Q: The target is an AsnC/Lrp transcription regulator ligand-binding domain protein from the Asgard group, and the binder is a nanobody, numbered sequentially along its chain.

Target: MIKGLMVIKAEAGRWKAVVEELRKLKKIKSISTLAGIYDLLVEIQVNEMEELNEIMLEKIDRIEGIINTNTFIVLKDYK

Starting nanobody: EVQLVESGGGLVEAGGSLRLSCVASGLVALIHGMAWFRQVPGQEREFVSHIRWGRDSTYYADSVKGRFTISRDNAKNAMYLQMNELKPDDTAVYYCAASNGHIRDPGDASLYNFWGQGTQVTVSS

A model of the two together, with the target as the first chain:
């Protein structure tokens, strides 16, 4: 199981529409709104890195209203 | 994480051609797009060209349109810059850069997370 975290900066007034498109994606485990320089934090869980790459390039990249994103791979969770 | 290595720089006469290569290694599945920037000492890095990894979307700075062509080879995790009709003003260190996400403005160097060491291109008059 591979966990990716993606931060998203959205166009002003477009973050709700972006969230609705993200909710259509089954591999997204959570979507959080943020206060700060990014607007959204998305947790993605996949079985293989190629699946994460496809979601990033072919699905999320096609959503209108996104200014930029950054994707990270979680190496370890500390509790 | 992602390592980028440029090659193909050198000395060339004005009007000549060079082909730059950038090979990516490591966690290459994180790459969303790749770009070339160039820098003359004492100046800021200047955008040259960008290619989106998932699509054949390319972007060029006005100063190189029609003379430079960016391309990629996904099987080799490589990006290329074909530079034709070179001018002395093209003299610079050329850097390969990559992003781990969507970038609307490919000319903003601050949005690229991975950088190579650079390769020198010198165009003599």
């Amino acid at each position: 199981m591979i966990k990716g975290l993606m931060v998203i900066k959205a166009e002003a007034g477009r973050w709700k529409a972006v969230v609705e498109e993200l909710r259509k994606l089954k591999k997204i485990k959570s979507i959080s709104t943020l206060a700060g320089i990014y607007d959204l934090l998305v947790e993605i869980q996949v079985n293989e890195m190629e699946e994460l790459n496809e979601i990033m390039l072919e699905k999320i990249d096609r959503i209108e209203g996104i200014i930029n994103t950054n994707t990270f791979i979680v190496l370890k969770d500390y509790k | 994480e992602v390592q980028l290595v440029e090659s193909g720089g050198g000395l060339v006469e004005a009007g000549g051609s060079l082909r730059l290569s950038c090979v990516a290694s490591g966690l290459v599945a994180l790459i969303h797009g790749m770009a070339w920037f160039r820098q003359v000492p004492g100046q800021e890095r200047e955008f040259v060209s960008h290619i989106r990894w998932g699509r054949d979307s390319t972007y060029y700075a006005d100063s190189v349109k029609g003379r430079f062509t960016i391309s990629r080879d996904n099987a080799k995790n490589a990006m290329y810059l074909q530079m034709n009709e070179l001018k002395p003003d093209d003299t610079a260190v050329y850097y390969c850069a990559a992003s781990n996400g969507h970038i609307r403005d490919p000319g903003d160097a601050s949005l690229y997370n991975f950088w190579g060491q650079g390769t020198q291109v010198t165009v003599s008059s």

Where is the site?

A: It spans a helical stretch of the target, M49 to R62, a strand, I67 to I73, and loop residues E11 and I66. The nanobody's CDR1 and CDR2 mainly face the helical part, while CDR3 pairs with the strand. All structures and outcomes here are computed, not measured.

Q: True or false: R104K changes the starting design's predicted binding very little.

A: True. In CDR3, lysine keeps arginine's salt bridge to target E11 and its contacts with I67, though it loses a hydrogen bond to the I66 backbone. A long, positive side chain seems sufficient. The starting sequence remains the working design.

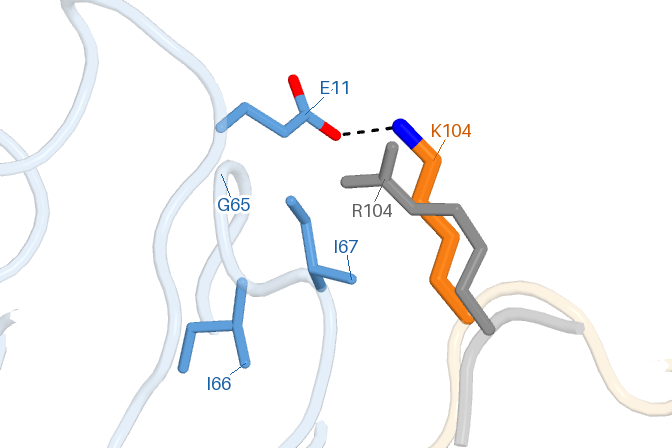
R104K beside target E11, I66 and I67, with the old side chain gray, the new one orange and target residues blue. These views use one predicted model apiece and draw its polar contacts as dashes; the description keeps to bonds found in a majority of the models.

Q: Is N100Q/R104G a better predicted binder than the working design?

A: No, it is poorer, with no reliable pose. Binder N100, in CDR3, hydrogen-bonds to target N70 and T71. Glutamine may overreach them, and glycine cannot bridge to target E11, but the two effects can't be separated.

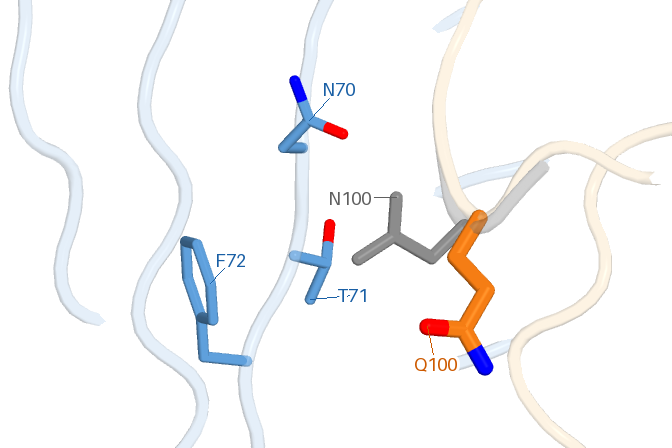
N100Q with target N70, T71 and F72.

Q: How does R55Q fare in the predictions?

A: About equally, so it is not kept. This CDR2 arginine forms a salt bridge with target D61 but lies near the positive R62. Glutamine only grazes them, so losing an attraction and a repulsion may cancel out.

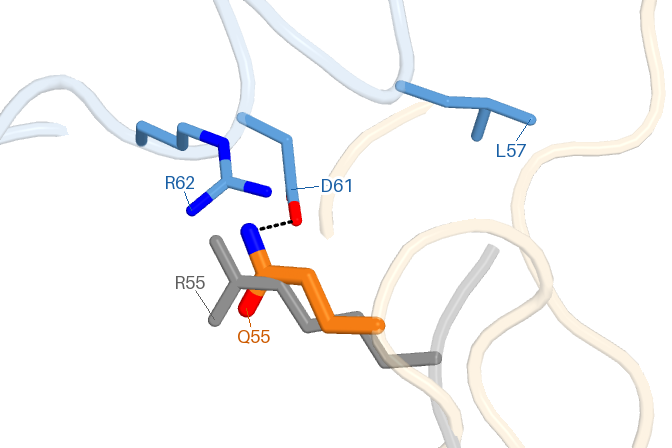
R55Q with target L57, D61 and R62.

Q: Is R104Y expected to out-bind the working design?

A: No, it falls short, and its placement is uncertain. A rigid, neutral ring probably cannot replace the flexible, positive side chain that meets target E11.

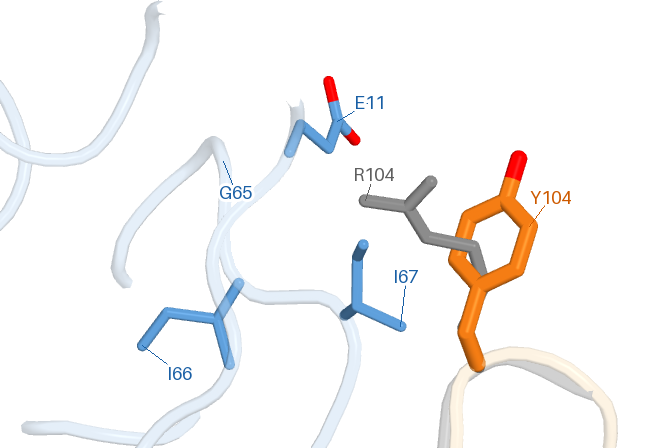
R104Y with target E11, I66 and I67.

Q: Does G101T/H102N hurt predicted binding?

A: Yes, badly, and no dependable pose emerges. In CDR3, G101 skims target T69 and N70, while H102 hydrogen-bonds to D61 and packs against I66 and T69. Threonine may crowd the strand, or asparagine may offer too little surface.

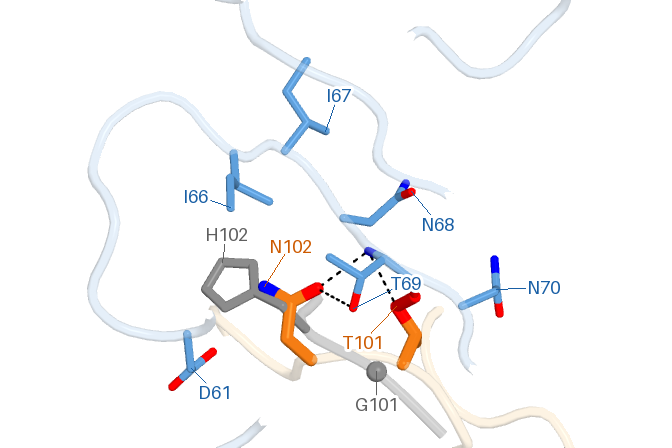
G101T/H102N with target D61 and I66 through N70.

Q: True or false: L30R leaves predicted binding nearly unchanged.

A: False; it deteriorates sharply, with no trustworthy pose. This CDR1 leucine rests on target T71 and I73, a largely nonpolar patch likely to suit a long, charged side chain poorly.

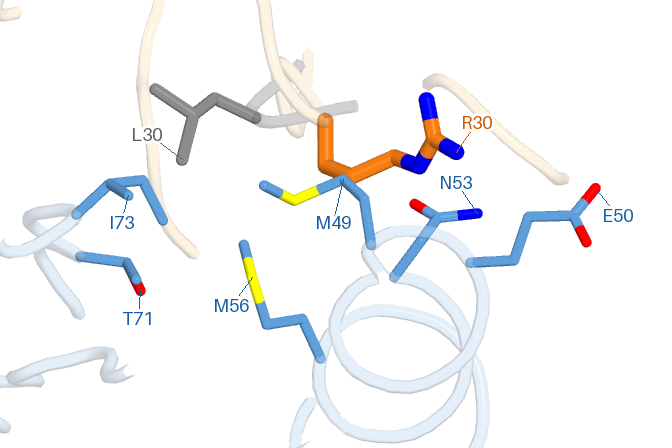
L30R with target M49, N53, T71 and I73.

Q: Is H102Y predicted to be the better binder?

A: Yes, by far, and it becomes the working design. Tyrosine gives up histidine's hydrogen bond to target D61, but packs against D61, I66 and I67 and keeps the backbone pairing with T69. Binder H32 also gains a hydrogen bond to target M56's backbone. The larger ring probably fills the space between helix and strand better.

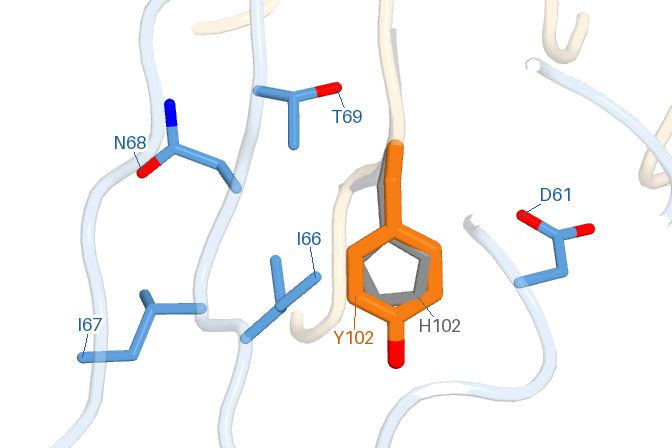
H102Y with target D61, I66, I67 and T69.

Q: How does Y102R compare?

A: Its predicted binding is far worse. Arginine makes a salt bridge with target D61 and still touches I66, but loses the packing on I67. Aromatic packing appears to be worth more here than charge pairing.

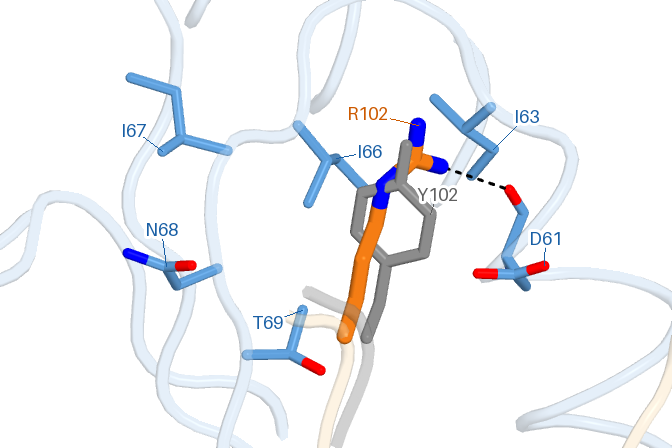
Y102R with target D61, I66, I67 and T69.

Q: Can R55G out-bind the working design in the predictions?

A: Yes, and it is carried forward. By now binder R55 has no salt bridge to target D61, only its like-charge approach to R62. Glycine removes that, and binder H32 and N100 gain hydrogen bonds to target T71, though H32 loses its bond to M56. Relief of repulsion may explain the gain; the earlier glutamine edit also had a salt bridge to lose.

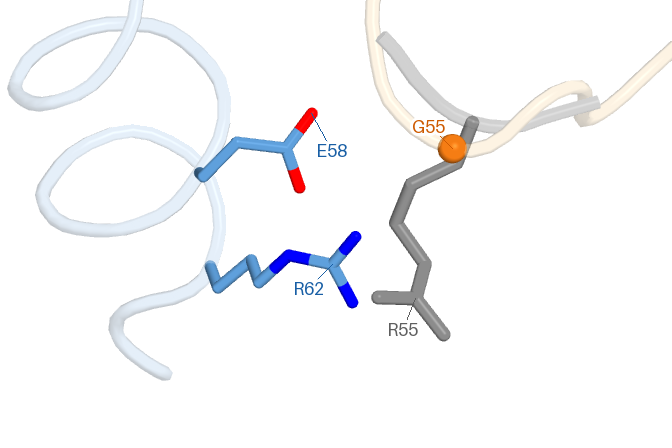
R55G with target E58 and R62.

Q: Is G55L/Y102E expected to hurt binding?

A: Yes, severely, leaving no reliable pose. Glutamate replaces the ring with a negative charge beside target D61, and leucine adds bulk near E58 and R62. Either could be responsible.

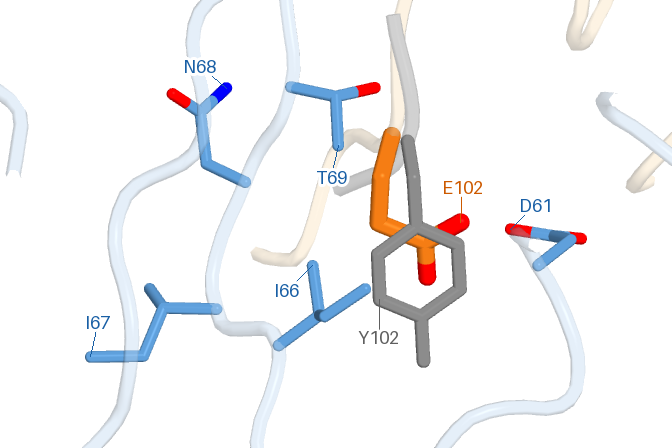
Y102E with target D61, I66, I67 and T69.

Q: True or false: R104M/N113H makes little predicted difference.

A: False; binding deteriorates greatly. Methionine still packs on target E11 and I67 but forms no salt bridge. In CDR3, histidine hydrogen-bonds to target N70, which N113 only brushes in the working design, while two binder hydrogen bonds to target T71 disappear. The lost charge fits the other position 104 mutants, but is not isolated here.

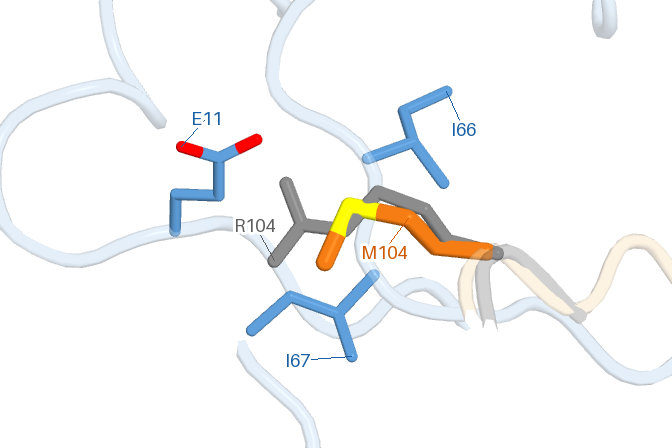
R104M with target E11, I66 and I67.

Q: Is the G54T mutant a better predicted binder?

A: No, they are on par, so glycine stays. In CDR2, threonine packs on target L57, which glycine hardly reaches. Binder D56 gains a salt bridge to target R62, but binder R52 also nears that positive charge, perhaps offsetting the benefit.

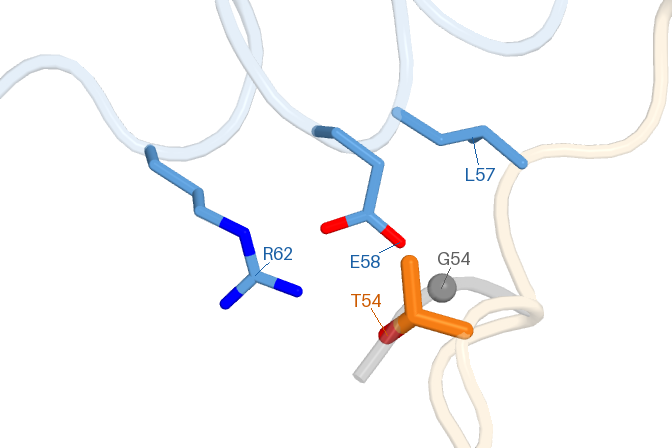
G54T with target L57, E58 and R62.

Q: How does L27Q fare?

A: Far worse, by prediction. This CDR1 leucine just grazes target I73, and glutamine makes no lasting contact. So small a contact hardly explains the drop; leucine may help shape the loop.

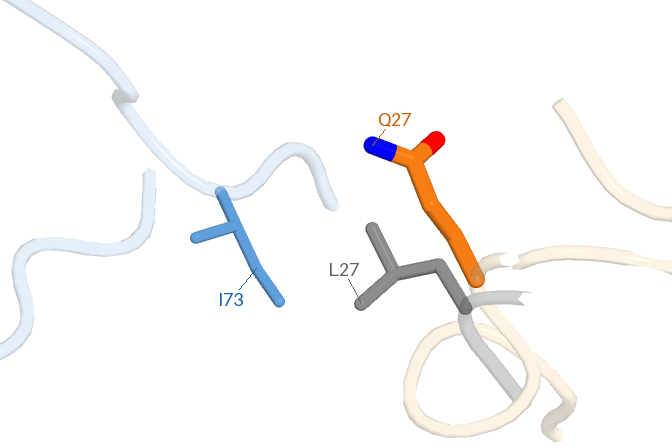
L27Q with target I73.

Q: Is G54D predicted to out-bind the working design?

A: No, it falls short. Aspartate packs on target L57, but binder H32 and N100 each lose a hydrogen bond to target T71. Its charge may sit badly near the target's acidic E58 and D61.

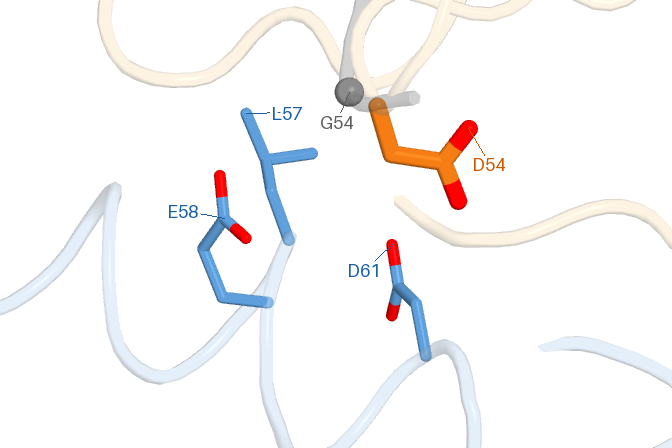
G54D with target L57, E58 and D61.

Q: Does N100T/Y102H hurt modelled binding?

A: Yes, heavily. Threonine keeps the backbone pairing with target T71 but loses the contacts with N70. Histidine regains its bond to target D61 and loses the packing on I67. Undoing the tyrosine gain is probably costly, and threonine's share is unknown.

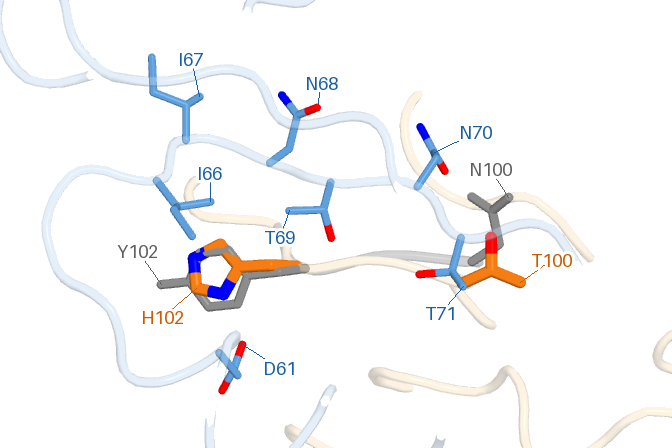
N100T/Y102H with target D61 and I66 through T71.

Q: True or false: V28T/P106V barely changes predicted binding.

A: False; it improves, and both edits join the working design. Neither position, 28 in CDR1 or 106 in CDR3, touches the target consistently before or after. Contacts don't explain the gain, and neither edit can be credited alone.

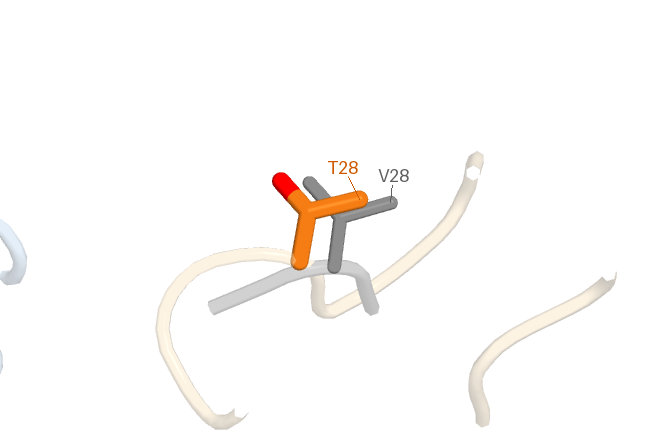
V28T, with no target residue close enough to be drawn.

Q: Is G54Y expected to give a better binder?

A: No, a far poorer one. Tyrosine packs on target L57, but binder W53 loses its own contact there, and binder L30 slips off target T71. The large ring may displace its neighbours. All three replacements for binder G54 reach target L57, yet none helps.

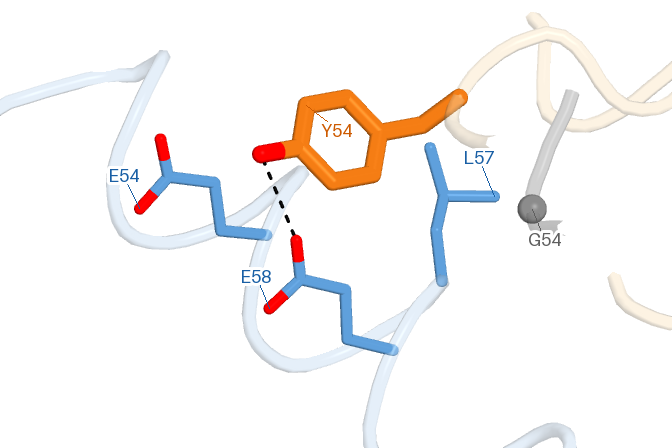
G54Y with target E54, L57 and E58.

Q: And how does G101Y fare?

A: Far worse in the predictions, with no credible pose. Binder G101 lies between two residues that pair with the target strand, close to T69 and N70, where there is probably no room for a ring.

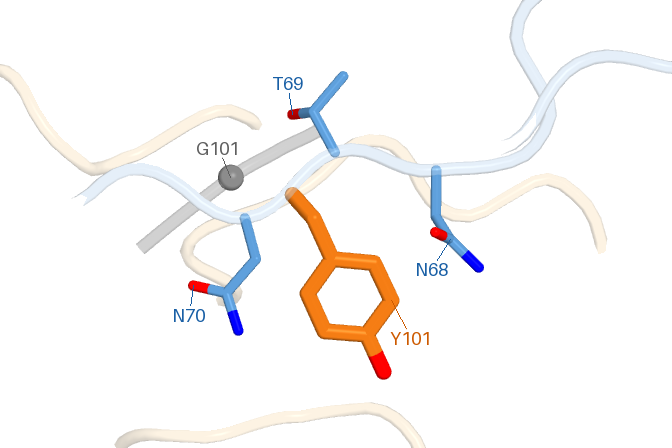
G101Y with target N68, T69 and N70.

Q: Which design is best overall?

A: V28T/R55G/H102Y/P106V, which is predicted to bind far better than the start, with a confidently modelled interface.

Final sequence: EVQLVESGGGLVEAGGSLRLSCVASGLTALIHGMAWFRQVPGQEREFVSHIRWGGDSTYYADSVKGRFTISRDNAKNAMYLQMNELKPDDTAVYYCAASNGYIRDVGDASLYNFWGQGTQVTVSS

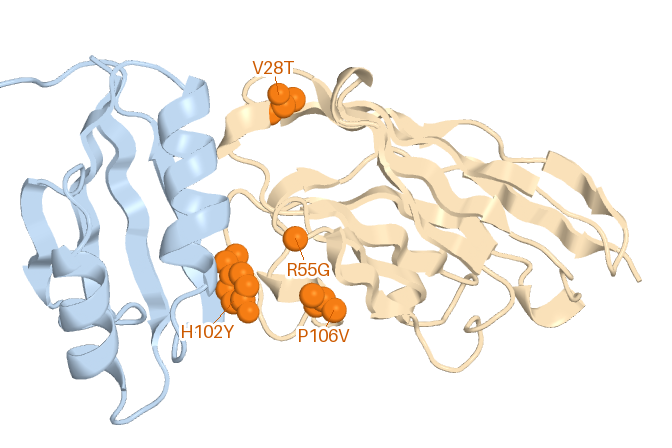
The whole final complex, with the target pale blue, the binder pale orange and side chains that differ from the start as orange spheres.

Q: What does this target want from a binder?

A: The predictions favor a CDR3 that pairs its backbone with target I67, T69 and T71. Along it, they favor asparagine at 100 facing target N70, glycine at 101, tyrosine at 102 against target D61, I66 and I67, and arginine or lysine at 104 for target E11.

In CDR1, they favor leucine at 27 and at 30, the latter on target T71 and I73. Binder A29, H32 and W53 hold the helical part and are untested. Glycine suits binder position 55, and 54 accepts glycine or threonine. The predictions argue against arginine at 30 or 102, glutamine at 27, tyrosine at 54, 101 or 104, and aspartate at 54. An added contact or salt bridge does not by itself mean better predicted binding.